Interviewer: The target is a DVUA0089 family protein from Aquabacterium sp.: MTRTTFSDWMGAATMAAVLALGSQQADAAPVNYQGSFTQDDQHFVLDIHLDALSTLSAKTLSWAQGGFAPVLSLFGAGGLLQQAVGSSNHCGAGSGAADPATGFCWDAMFGGQFAAGDYTLVLTQDGNLPIGSAPADGFQQDGQPGYTGAWYLGDASRSFINVDGSQRSGFWSLQFERQAVDLHNVPEPAGWALSGLALLAALAASRRRNRWPAGRA

The starting nanobody, numbered sequentially along its chain, is: DVQLVESGGGLVQAGGSLGLSCAASGTISSYNFMGWYRQAPGKQREMVATSISDGPTNYADSAKGRFTISRDNAKNTVYLQMNSLKPEDTAVYYCNYIEYTENPIQRPYWGQGTQVTVSS

Modelled complex:
Amino acid sequence: MTRTTFSDWMGAATMAAVLALGSQQADAAPVNYQGSFTQDDQHFVLDIHLDALSTLSAKTLSWAQGGFAPVLSLFGAGGLLQQAVGSSNHCGAGSGAADPATGFCWDAMFGGQFAAGDYTLVLTQDGNLPIGSAPADGFQQDGQPGYTGAWYLGDASRSFINVDGSQRSGFWSLQFERQAVDLHNVPEPAGWALSGLALLAALAASRRRNRWPAGRA
Amino acid sequence: DVQLVESGGGLVQAGGSLGLSCAASGTISSYNFMGWYRQAPGKQREMVATSISDGPTNYADSAKGRFTISRDNAKNTVYLQMNSLKPEDTAVYYCNYIEYTENPIQRPYWGQGTQVTVSS
């Protein structure tokens, strides 16, 4: 009988697993997600678990490909942490060329450092903003599948209408990147620091929320 | 909160001219989008002209060369000068306002509309 069963049961959450976590996150490449909404009020939801202080970067890449104007909303334990929308202020900083009808760069982007914990990133169409501090509180235009059609054309049977009345598509594309902060170059928390150390191991089930078993601590 | 009041609509002969205005009041961002849209009976609403504070203007093809959008940022007012009017320009003309900021975008605000009727 092998002792590898213990490591199998614990994933990367024991003291030894701390090192495995740092290695995994340091090597992560950007992940690209894409899809097509069929109506204005749909959501794309990405569940994120961070084992350690990490840099997150998210941006949409779909406006130039005919997609709708997106909004990114990041939720965590403290509620709504980030909200990114189109703006003339970040034209050319990875948000693409300005829309000549408005001057906006409709693709959304954000970046920053985030503590270990669980987060939810939600992509919606512009105008469908969070109601409250959690995704479950809903979004302002939920239940209105043609709100842009109603707003800009007077025709709620239509979706993906830009402010100038032009027809967009339900296409969306999101590039997401996370990288653990290099703890060698910052004051480290105490070395015991996370005996359950939030170590991230590859999950067979591709879990959206990943928690290491607390039993090993 | 934003309120929009359109004025200047009315009856005019084909080939004539008419000026519309839209005054925005309330909590007004210094950076905003204001536009003119119209809806004829039995038709979809369509964009006519748009203006961004300190930014570009844009016109529907049906309006180019005949209509001019302008604005007075000190009065939070946008204007639509309509020349060479045709019977097909008959519609209710609506003003809208969108906050154009680094903050989350709000749904558009709309005025109640002003009727423009062009007789043949």

Designer: All structures and outcomes here are computed predictions, and none is confirmed by experiment.

Interviewer: What comes of Y to L at position 100 with R to G at position 107, both in CDR3?

Designer: Predicted affinity stays about the same, so the starting design remains the current lead. Binder residue 100 moves from the target's F104 to its V163, while glycine keeps little of the arginine's contact with target W151. The whole pose shifts, and new CDR1 contacts may offset the losses.

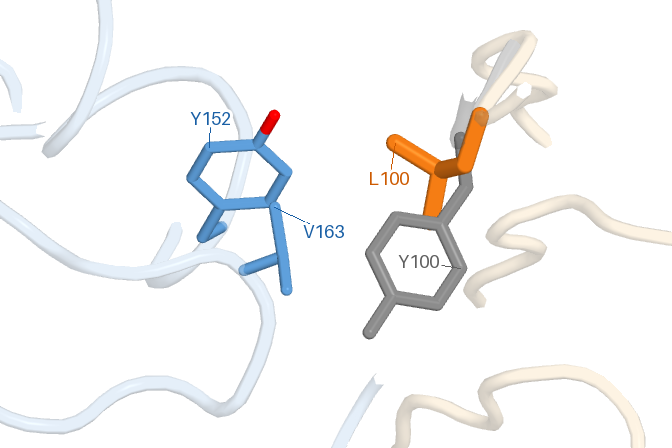
Y to L at position 100 near target Y152 and V163, with the old binder overlaid on the new pose, the old side chain gray, the new one orange and target residues blue. In every panel, a dashed line is a polar contact in that particular model; only those that persist from model to model count as bonds in the text.

Interviewer: How about N to G at position 58, in CDR2, with I to N at position 98, in CDR3?

Designer: The modelled interaction gets weaker. In the current lead, N58 touches target A101, and I98 rests against target Y152 and V163. The mutant cannot be placed reliably. A polar amide may suit that hydrophobic patch poorly, but either swap could be responsible.

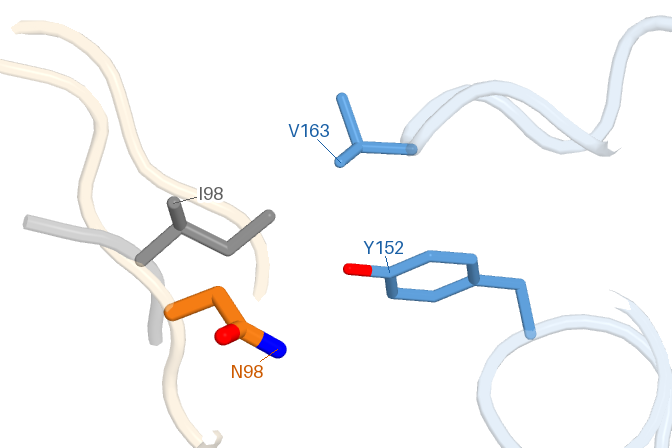
I to N at position 98, with target Y152 and V163.

Interviewer: And P to F at position 104, in CDR3?

Designer: Predicted affinity rises, and this mutant becomes the current lead. Proline lies against target Q83, whereas phenylalanine, in a shifted pose, reaches target V71 and L129. Covering those hydrophobic side chains with a large nonpolar ring probably accounts for the gain.

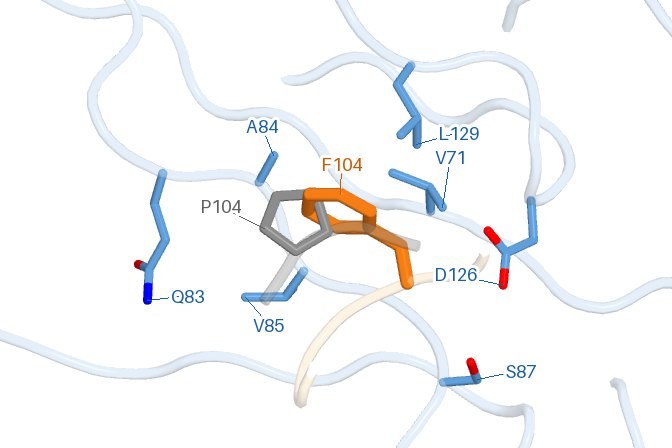
P to F at position 104, among target V71, Q83, V85 and L129.

Interviewer: What about I to T at position 105 together with P to G at position 108?

Designer: Predicted affinity falls sharply. In the current lead's CDR3, I105 contacts target W106, D126 and V163, and P108 sits against target W151. No dependable pose emerges for the mutant. Threonine adds polarity and glycine adds flexibility, so either might unsettle the loop.

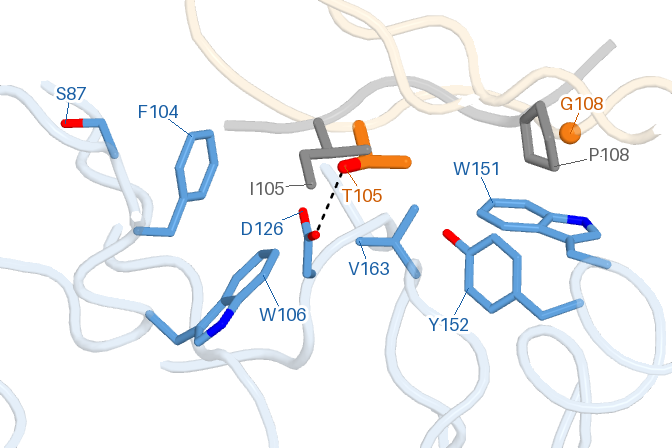
I to T at position 105 and P to G at position 108, with target W106, D126, W151 and V163.

Interviewer: Suppose the only swap is P to I at position 108?

Designer: The modelled interaction is much weaker here too, again without a trustworthy pose. Isoleucine is hydrophobic, so that property alone seems insufficient beside target W151. Proline's ring may both fit against the tryptophan and hold CDR3 in shape.

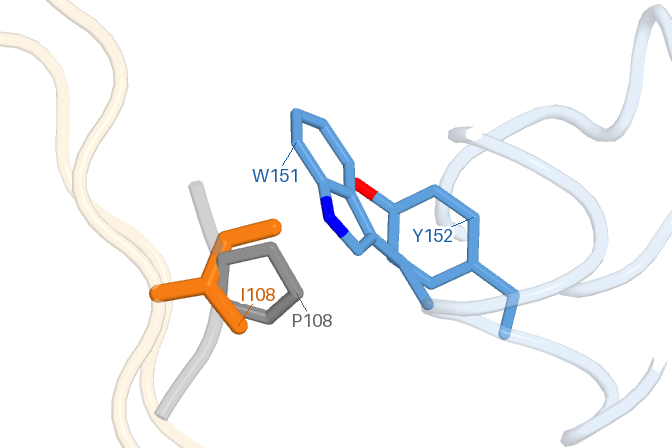
P to I at position 108, beside target W151 and Y152.

Interviewer: What does I to Y at position 105 do?

Designer: It lowers predicted affinity. Tyrosine keeps the isoleucine's contacts, including a backbone hydrogen bond to target D126, and adds the target's F104. However, binder F33 loses touch with target T102 and F104. The hydroxyl may be awkward to accommodate in this largely nonpolar site.

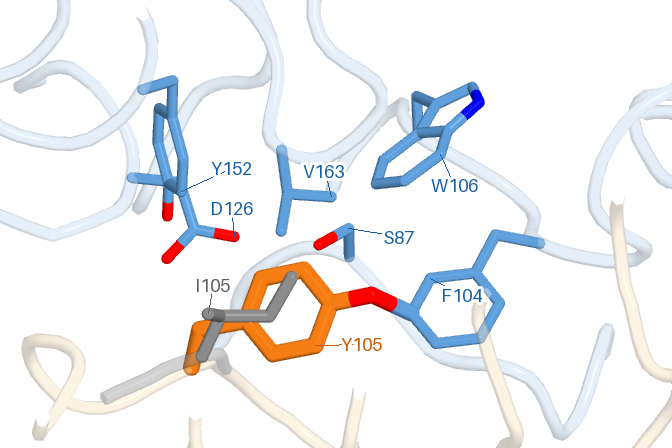
I to Y at position 105, with target F104, W106, D126 and V163.

Interviewer: And I to F at position 105?

Designer: The modelled interaction gets much stronger, and the swap joins the current lead. The ring meets target F104, W106 and V163, giving up the isoleucine's ties to target D126. As the pose shifts, binder Y31 reaches target F104, and binder Y100 hydrogen bonds to the backbone of target S87. Set beside tyrosine, this suggests the site favors an aromatic ring with no hydroxyl.

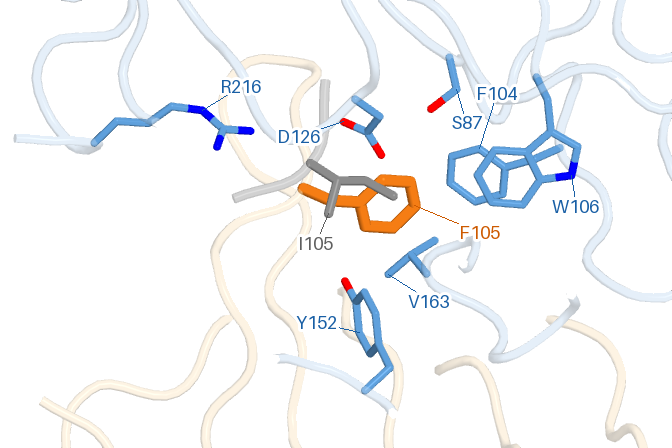
I to F at position 105, with target S87, F104, W106 and V163.

Interviewer: How does Y to F at position 31, in CDR1, fare alongside F to G at position 104?

Designer: There is a large fall in predicted affinity. Binder F104 covers a patch including target V71, A84, V85 and L129, and glycine only grazes that area. Binder residue 31 keeps target F104 but loses target N89. The missing ring at 104 is a plausible cause, though the two swaps aren't separated.

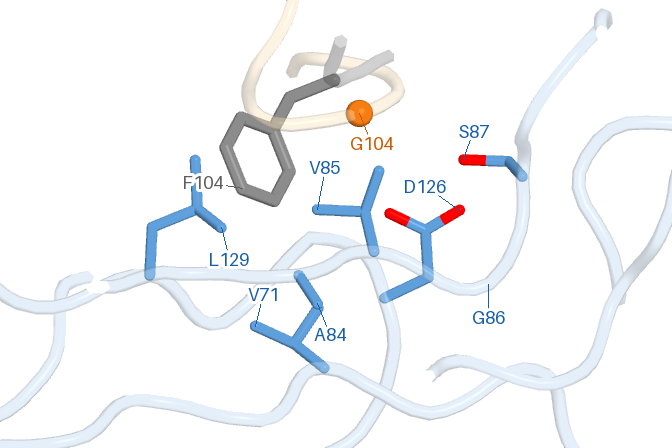
F to G at position 104, with target V71, A84, V85 and L129.

Interviewer: What happens with F to V at position 105?

Designer: The modelled interaction weakens greatly. Valine restores the backbone hydrogen bond to target D126 but loses target F104, W106 and V163. It is probably too short to span them, and the hydrogen bond appears to be a poor substitute.

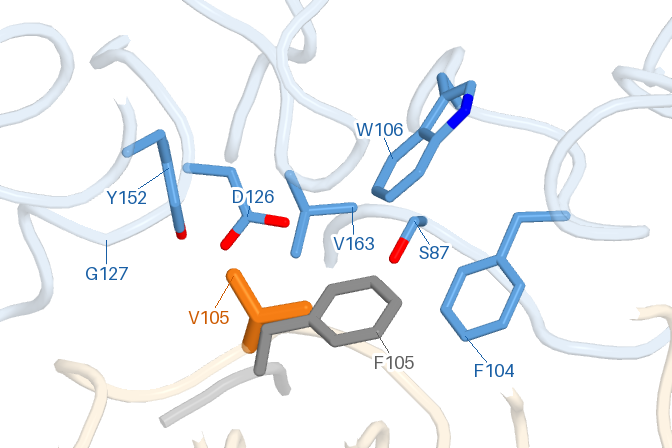
F to V at position 105, near target F104, W106, D126 and V163.

Interviewer: What about N to I at position 58 with F to W at position 105?

Designer: Predicted affinity goes up, so both swaps enter the current lead. Tryptophan retains the phenylalanine's partners, adds target D126 and hydrogen bonds to target S87. Where the asparagine rests on target A101, isoleucine only brushes target A101, T102 and D164. This mutant alone can't tell us which swap helps.

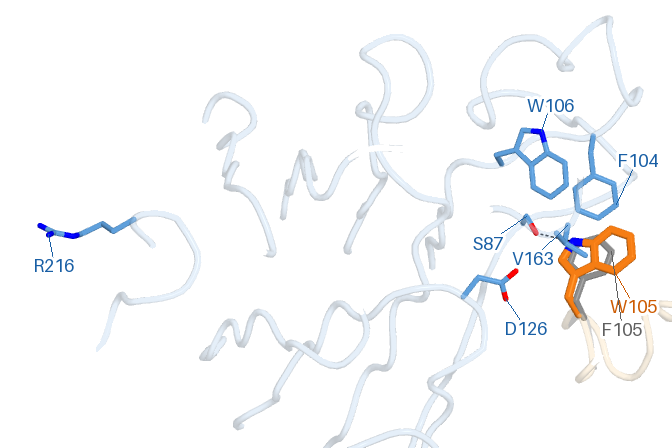
F to W at position 105, with target S87, F104, W106, D126 and V163.

Interviewer: And F to G at position 104 combined with R to T at position 107?

Designer: That makes the modelled interaction far weaker. Threonine touches target W151, as arginine does, but glycine trades the ring's broad coverage of target V71, A84, V85, G86 and L129 for a faint contact with L129. Both mutants with this glycine fare badly, which points to the ring, although each carries another swap.

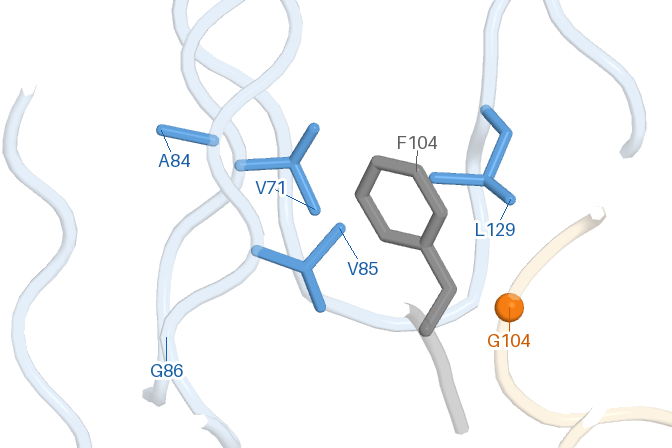
F to G at position 104, beside target V71, A84, V85, G86 and L129.

Interviewer: What is the effect of I to F at position 58?

Designer: Predicted affinity is essentially unchanged, and the current lead keeps isoleucine. Phenylalanine sits more firmly against target T102 and D164, but extra contact with these polar loop residues seems to bring no net benefit.

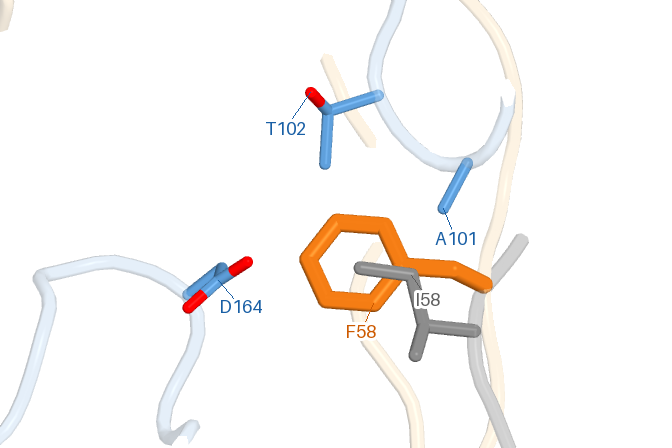
I to F at position 58, with target A101, T102 and D164.

Interviewer: How about I to E at position 52, also in CDR2?

Designer: Predicted affinity drops steeply. Isoleucine leans on target T102, while glutamate hardly reaches it, and binder Y31 loses target F104. New hydrogen bonds from binder Y31 and R45 don't make up the difference. A charge is probably costly next to the threonine's methyl group and that aromatic ring.

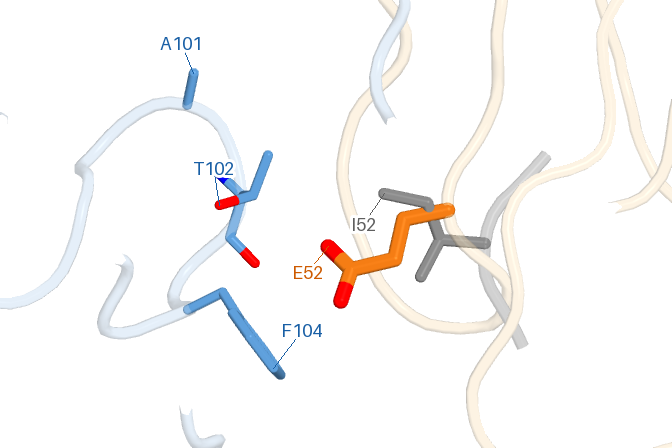
I to E at position 52, with target A101, T102 and F104.

Interviewer: And R to Y at position 107?

Designer: The modelled interaction becomes much weaker. Both side chains lie against target W151, so the contacts don't explain it. Since the earlier mutant with glycine here holds level, the trouble may be the rigid ring more than the missing arginine.

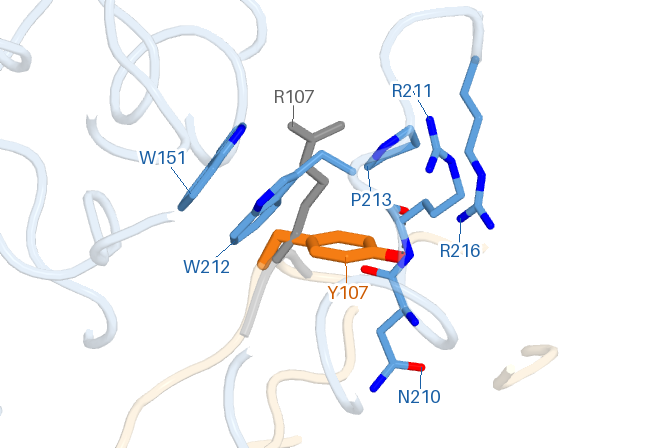
R to Y at position 107, with the old binder overlaid on the new pose, near target W151, W212 and R216.

Interviewer: What does W to F at position 105 give?

Designer: A stronger modelled interaction, making this the current lead. Phenylalanine keeps target F104, W106 and V163, but gives up target D126 and the hydrogen bond to target S87. Binder F33 regains target F104 and leaves target D164. The smaller, wholly nonpolar ring may fit better.

This mutant also differs from the earlier lead with F105 only by isoleucine at 58, and it ranks higher. That credits the isoleucine with a predicted gain, though its light contacts don't show why.

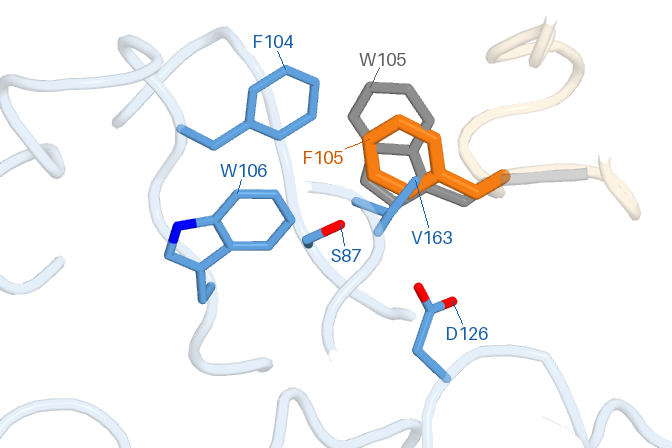
W to F at position 105, with target S87, F104, W106 and V163.

Interviewer: Which design ranks highest overall?

Designer: The one carrying N to I at position 58, P to F at position 104 and I to F at position 105, with predicted affinity far above the start: DVQLVESGGGLVQAGGSLGLSCAASGTISSYNFMGWYRQAPGKQREMVATSISDGPTIYADSAKGRFTISRDNAKNTVYLQMNSLKPEDTAVYYCNYIEYTENFFQRPYWGQGTQVTVSS

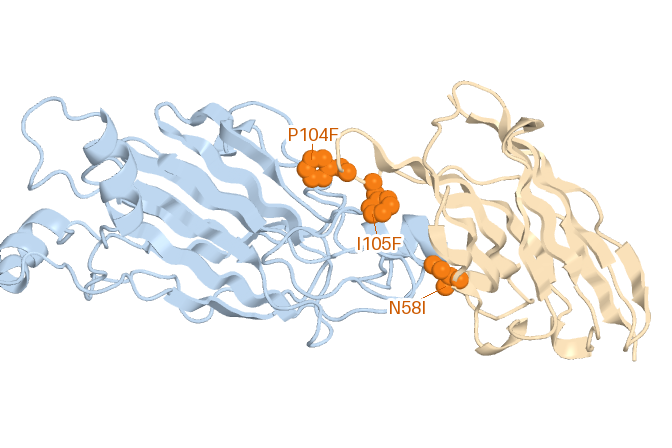
The whole final complex, with the target pale blue, the binder pale orange and side chains that differ from the start as orange spheres.

Interviewer: So what does this target want from a binder?

Designer: The predictions favor two adjacent phenylalanines in CDR3. Binder F104 covers target V71, A84, V85 and L129, while binder F105 fits against target F104, W106 and V163. They also favor keeping proline at 108 against the target helix bearing W151 and Y152, isoleucine at 52 beside target T102 and, less certainly, isoleucine at 98. At 58, hydrophobic isoleucine and phenylalanine serve about equally. Around these, binder Y31, F33 and Y100 gather on target F104, and framework residues Q44, R45 and W110 meet the helix and the loop after it.

The predictions argue against a small side chain or tyrosine at 105, glutamate at 52, tyrosine at 107, isoleucine at 108 and probably glycine at 104. Here they appear to reward a well-fitted nonpolar side chain more than an added hydrogen bond.